# Shaping a minibinder against a MaoC-like domain-containing protein

The target, a MaoC-like domain-containing protein: MTAHVGTTIPEWRVEVDPQAMKPFALLLRDPNPIHLDPEVVRELGLGDRVINQGPLNAGYVWEAVRRWLGDEALVTTLDLRFTSNAFAGESLTVGGQVDEVDESSGELRCSVWLRRDDGSDVLSGRASVAGGGL

The starting minibinder, 75 residues long: SELREAIEMIMGKGDPRIDEILELVEEIKEDGDRDKIIKLRKMIRQVAEDSSDDISEQQKLNLYLLFFFIILILQ

Predicted structure:
């Protein structure tokens, strides 16, 4: 199983789980009520449902890499731009592709994205991946 | 601690592997050892697999996201 420039990360569809937001807000020490209270989201004009934490959105990218390359592959860097909110219950698609392969280490440098069904991005950016018998 | 509380919300309070996970996290905090990071991921995968018939796919995803968040907060 060999990755090369142009290899695509297998797309993976994920649903934003509002039940995850409380424990992960605790881990992040992030008390922002837009992740916990839909009335605050409405009052701010951001929608009608709680908004996923940015790090949870990034976690979906990390999980897509695990699904792709297995437990020994690690994302070593993430450089992400968050361009719109993801809402509780929304279904999103994680994807990416290999832009570069470091010949000496085998490290992959990838473009990555998290998109909603209309094709707009929740996030996009770059990830570096090491390990996993590349 | 906040880490233990979050782990307990995701794994359940009585799982004996919580203490093992917390001990491994402290070791990783000290040395950043890649093999220990992979070991942590495999421990969390084993929790998900052992629970496979009793938990939803979303709960399994939350276990894998727990690994990511542990690594994130250690950086």
């Amino acid at each position: 199983m060999t990755a090369h420039v142009g290899t695509t990360i297998p797309e993976w569809r994920v649903e934003v789980d509002p039940q995850a937001m409380k424990p992960f807000a605790l881990l992040l020490r992030d008390p922002n009520p837009i992740h916990l209270d839909p009335e605050v989201v409405r009052e701010l004009g951001l929608g009608d449902r709680v908004i996923n934490q940015g790090p949870l959105n990034a976690g979906y990218v990390w999980e897509a890499v695990r699904r792709w390359l297995g437990d020994e592959a690690l994302v070593t860097t993430l450089d992400l731009r968050f361009t719109s909110n993801a809402f509780a219950g929304e279904s999103l698609t994680v994807g990416g592709q290999v832009d570069e392969v470091d010949e000496s280490s085998g490290e992959l440098r990838c473009s990555v994205w998290l998109r909603r069904d209309d094709g707009s991005d929740v996030l996009s950016g770059r990830a570096s991946v090491a390990g996993g018998g590349l | 601690s906040e880490l233990r509380e979050a782990i307990e919300m995701i794994m359940g309070k009585g799982d004996p592997r919580i203490d093992e996970i917390l001990e491994l996290v402290e070791e990783i905090k000290e040395d950043g050892d890649r093999d220990k990071i992979i070991k942590l991921r495999k421990m969390i995968r084993q929790v998900a697999e052992d629970s496979s018939d009793d938990i939803s796919e979303q709960q399994k995803l939350n276990l894998y996201l727990l690994f990511f968040f542990i690594i994130l907060i250690l950086q």

The target site had a largely nonpolar, helical center that included P23, F24, L27, L28, L56, G59, Y60 and W62. Charged target residues, among them D17, R29, E63, R66, D71 and E72, lay around it. The binder met this surface with helices 1, 3 and 4.

All structures and binding effects here were predicted by computation, not measured experimentally. Every substitution was made in the binder, and each design was compared with the best so far, called the working design.

## 1. M9Y

Binder M9, in helix 1, lay against target K22 and P23. M9Y was classed as affinity-neutral in the prediction and was not kept. Tyrosine still touched target P23 but left K22, suggesting that the lysine contact contributed little.

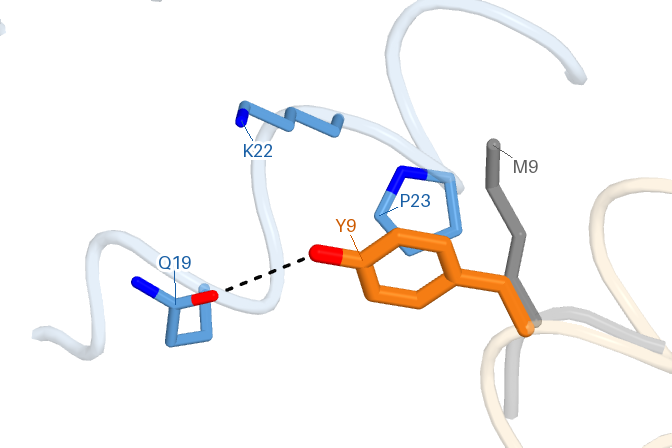
M9Y near target Q19, K22 and P23, with the old side chain gray, the new one orange and target residues blue. Here and below, any dashes link polar atoms that lie close in one sampled model; some don't hold up in repeat predictions, and the text doesn't count them.

## 2. L61H

In helix 4, binder L61 touched target W12 and E63. What L61H did, basically, was reduce predicted binding sharply, so leucine stayed. Histidine retained both neighbors and added target Y60. Its polar ring was probably costlier to bury than leucine, despite the added contact.

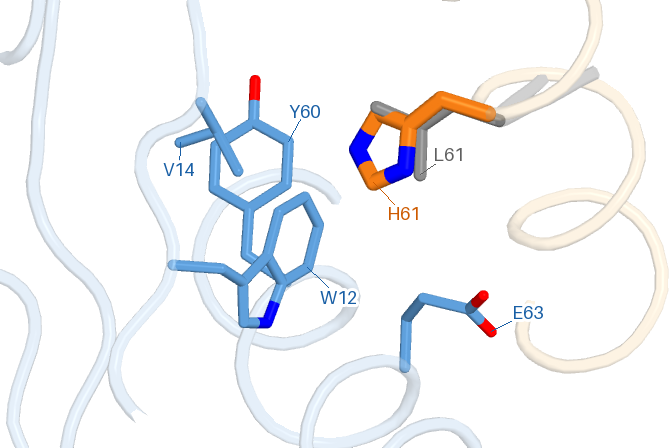
L61H with target W12, Y60 and E63.

## 3. E2V/I37Y

Binder E2, in helix 1, touched target L26 and formed a salt bridge with R29, while binder I37, in helix 3, rested on target L74. With E2V/I37Y, predicted binding was diminished, and the pair was dropped. Valine touched target L26 and L27 but could not form the salt bridge, and tyrosine found no stable partner. Either loss could have been responsible.

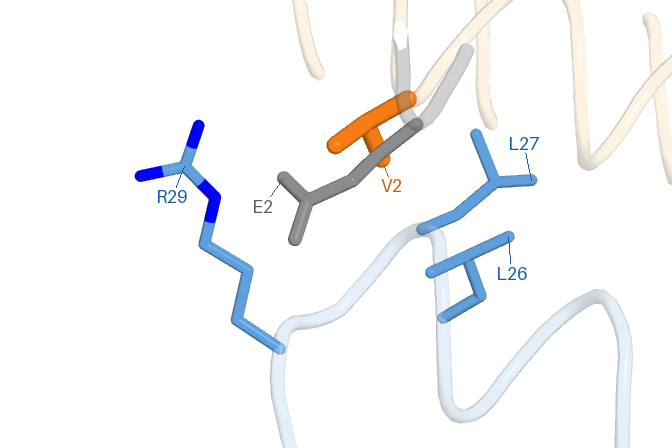
E2V with target L26, L27 and R29.

## 4. L3P

Binder L3 met target L27 from the start of helix 1. The predicted classification for L3P was affinity-neutral, and leucine remained. Proline still reached target L27, although neighboring contacts shifted. It was perhaps tolerated because a helix's first turn does not need the backbone hydrogen bond donor that proline lacks.

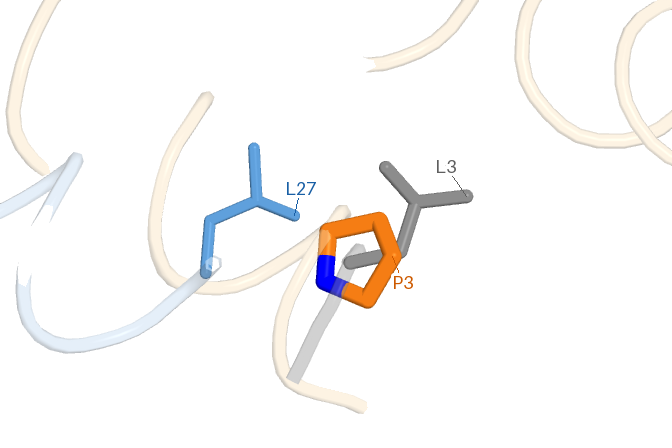
L3P beside target L27.

## 5. F68A

Binder F68, in helix 4, lay across target A58, G59 and W62. What F68A did was boost predicted binding, and it entered the working design. Alanine touched only target W62, while binder R45 gained contact with target R66, and binder N62 with target A20. Some other contacts disappeared. The large ring may have crowded the target helix.

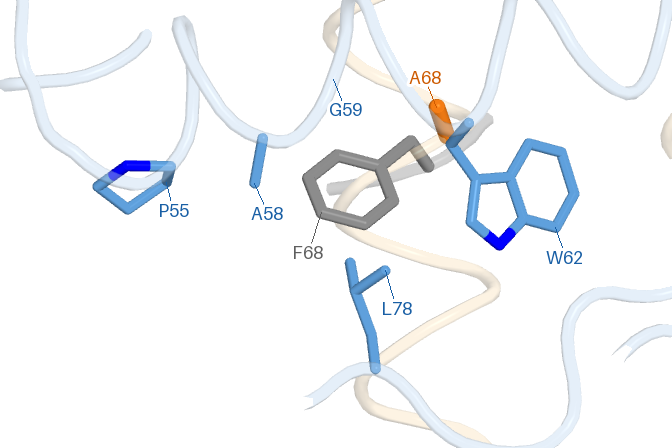
F68A with target A58, G59 and W62.

## 6. N62V

Binder N62, in helix 4, hydrogen-bonded to target D17 and touched A20. For N62V, computed binding was diminished, so asparagine stayed. Valine kept the target A20 contact but lost the hydrogen bond, and binder Q58 also left target D17. That carboxylate apparently preferred a polar partner.

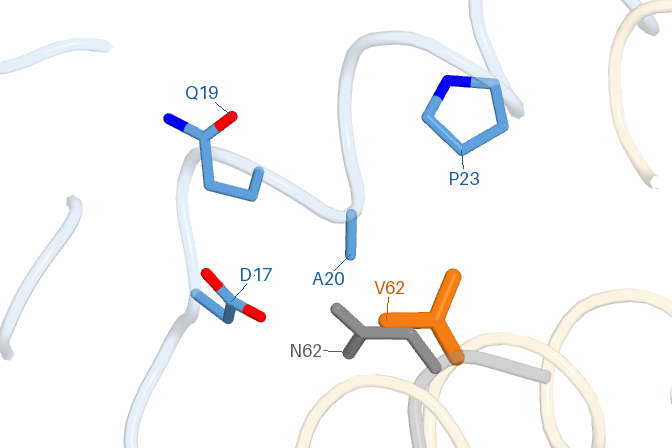
N62V with target D17 and A20.

## 7. R41K

From helix 3, binder R41 touched target W62, R66 and D71 and hydrogen-bonded to the target backbone at D71 and A73. R41K was predicted to be affinity-neutral and was not adopted. Lysine gave up target R66 but preserved the backbone hydrogen bonds, so either long, positive donor seemed adequate.

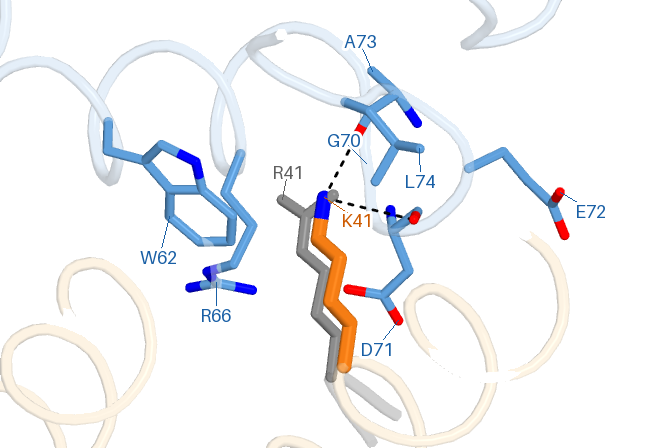
R41K with target W62, R66, D71 and A73.

## 8. I38Y

Binder I38, in helix 3, leaned on target E72. Basically, I38Y left predicted binding as it was, and the working design stood. Tyrosine additionally reached target L74, but binder R34 lost its hydrogen bond to the backbone of target E72. Such gains and losses may have canceled out.

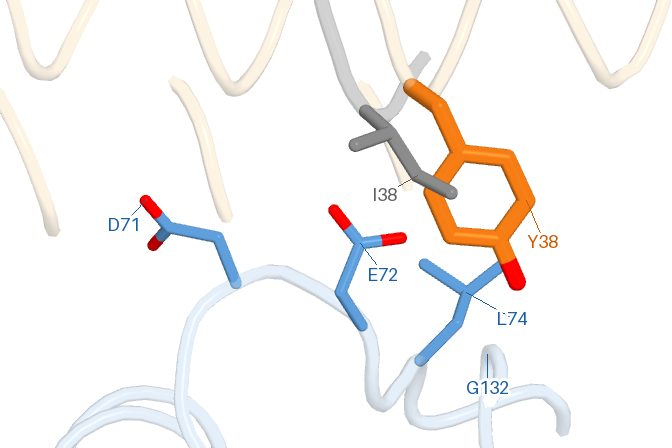
I38Y with target E72 and L74.

## 9. F69V

Binder F69, in helix 4, sat among target F24, L27, L28 and P55. With F69V, predicted binding was enhanced, and the substitution was carried forward alongside F68A. Valine exchanged target P55 for L56 and kept the rest. Binder A6, I10 and F67 regained contact with target L27, F24 and W62, respectively, suggesting that a smaller side chain let the surrounding surfaces settle together.

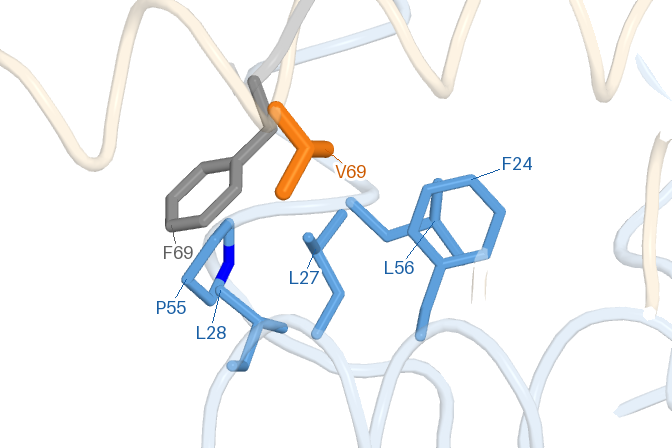
F69V with target F24, L27, L28, P55 and L56.

## 10. I73L

Near the end of helix 4, binder I73 contacted target L27 and L28. The prediction classed I73L as affinity-neutral, and isoleucine was retained. Leucine only grazed target L28, which suggested that close packing here was not essential.

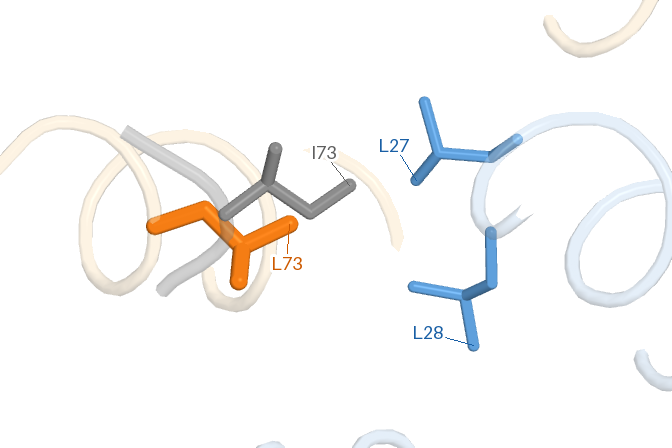
I73L with target L27 and L28.

## 11. N62R

Binder N62 still offered its hydrogen bond to target D17. What N62R did, in essence, was leave modeled binding unchanged, and it was not kept. Arginine formed a salt bridge with target D17 and touched A20. Taken with N62V, this suggested that pairing with the carboxylate mattered more than side-chain size.

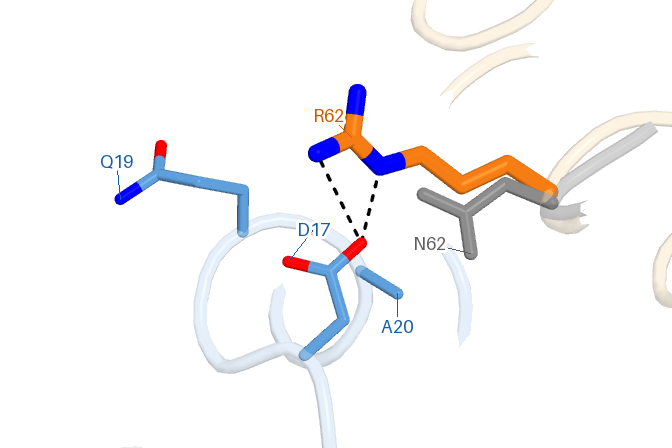
N62R with target D17 and A20.

## 12. I10T

Binder I10, in helix 1, nestled against target P23 and F24. For I10T, predicted binding was diminished, and the substitution was discarded. Threonine merely brushed target P23, and binder E5 and A6 lost target L26 and L27, respectively. A shorter, more polar side chain probably covered this hydrophobic patch less well.

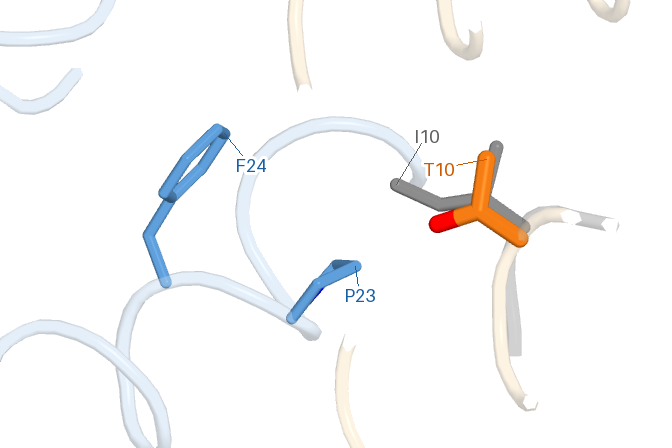
I10T with target P23 and F24.

## 13. L65S

Midway along helix 4, binder L65 fitted against target L56, G59 and Y60. L65S was classed as strongly affinity-reducing in the prediction, so leucine stayed. Serine touched only target F24, and binder A6, I10 and F67 also lost contacts. The small hydroxyl side chain likely left the nonpolar center underfilled.

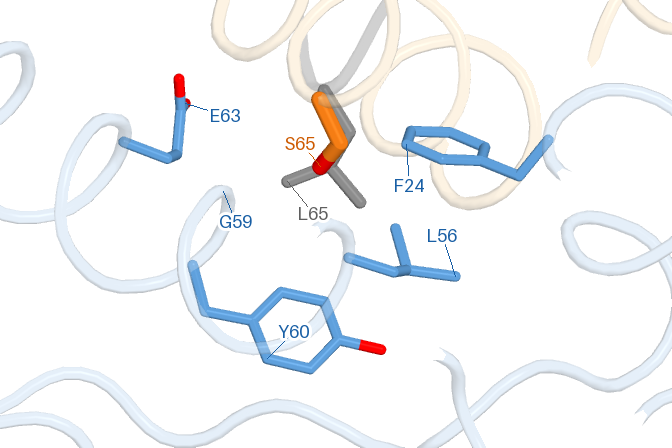
L65S with target F24, L56, G59 and Y60.

## 14. Y64A/L72I

In helix 4, binder Y64 touched target E63 and R66, and binder L72 touched target A58 and W62. What Y64A/L72I did was boost predicted binding, and both joined the working design. Alanine scarcely reached target E63, while isoleucine kept leucine's partners. Binder L65 gained target F24, and binder R34 and Q75 regained hydrogen bonds to the target backbone at E72 and V75. Less bulk or altered branching may have improved the fit, but neither substitution was tried alone.

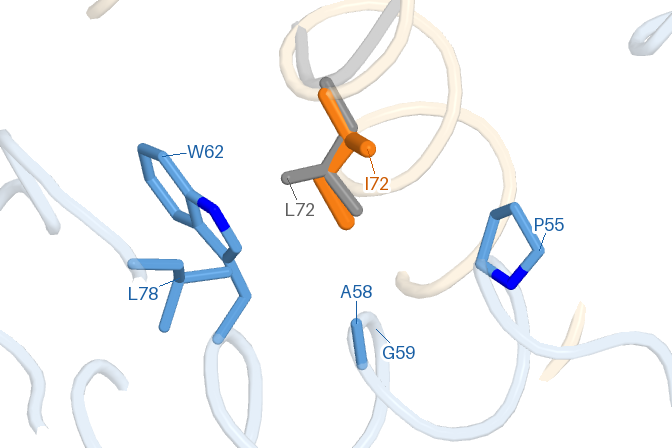
L72I with target A58 and W62.

## 15. R41S/I73F

Binder R41 still bonded to the target backbone at D71 and A73, and binder I73 lay on target L27 and L28. With R41S/I73F, computed binding was diminished, and neither was kept. Serine lost those hydrogen bonds and only skimmed target R66 and D71, while phenylalanine moved to target P55. Serine's short reach was a plausible cause, though the added ring could also have contributed.

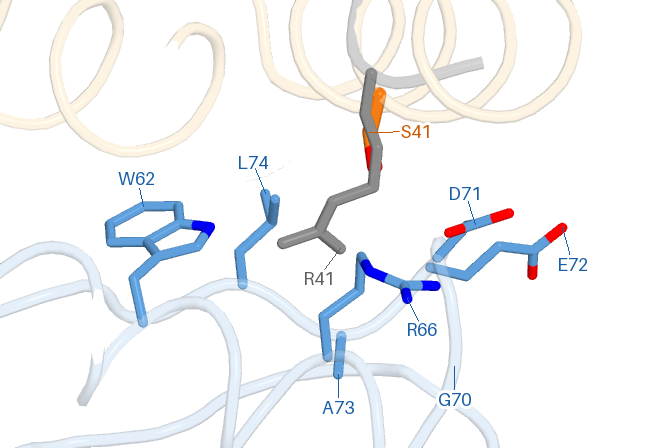
R41S with target W62, R66, D71 and A73.

## 16. R45P

Binder R45, in helix 3, formed a salt bridge with target D71 and lay against the like-charged target R66. R45P was predicted to be strongly affinity-reducing and was rejected. Proline made no lasting target contact, and binder I37, L65 and F67 lost packing. The missing salt bridge and a distorted helix may both have outweighed any relief from charge repulsion.

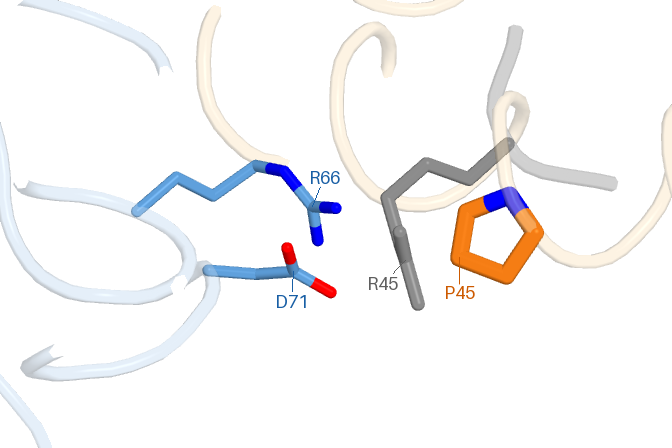
R45P with target R66 and D71.

## The resulting design

The best design came from design 14 and carried Y64A/F68A/F69V/L72I. It was predicted to bind far better than the starting minibinder.

Its sequence: SELREAIEMIMGKGDPRIDEILELVEEIKEDGDRDKIIKLRKMIRQVAEDSSDDISEQQKLNLALLFAVIIIILQ

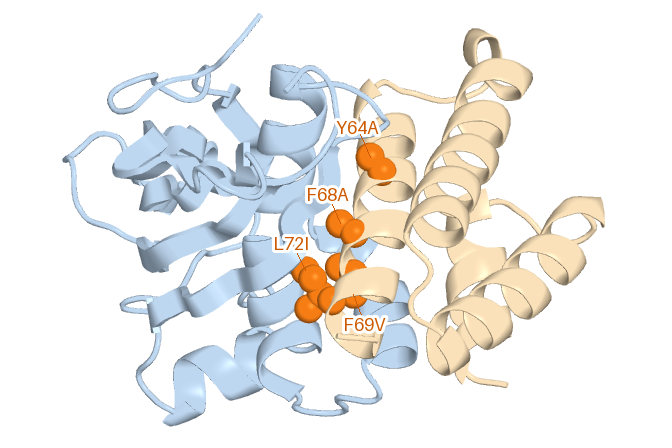
The final complex, with the target pale blue, the binder pale orange and the substituted side chains as orange spheres.

## What this target wanted

The predictions favored a hydrophobic center with carefully sized side chains. Binder L65 covered target F24, L56, G59 and Y60, while binder I10 covered target P23 and F24. Binder position 61, beside target W12, strongly preferred leucine to histidine. Compact A68 and V69 served the binder better than phenylalanines, and A64 with I72 was favored as a pair.

At the rim, the predictions favored a hydrogen bond donor at binder position 62 for target D17, arginine or lysine at binder position 41 for the target backbone at D71 and A73, and retaining binder R45 opposite target D71.

They argued against polar replacements at binder positions 10, 61 and 65, valine at 62, and proline within helix 3. Extra contacts alone did not ensure better predicted binding: every improvement included trimming an aromatic side chain from helix 4.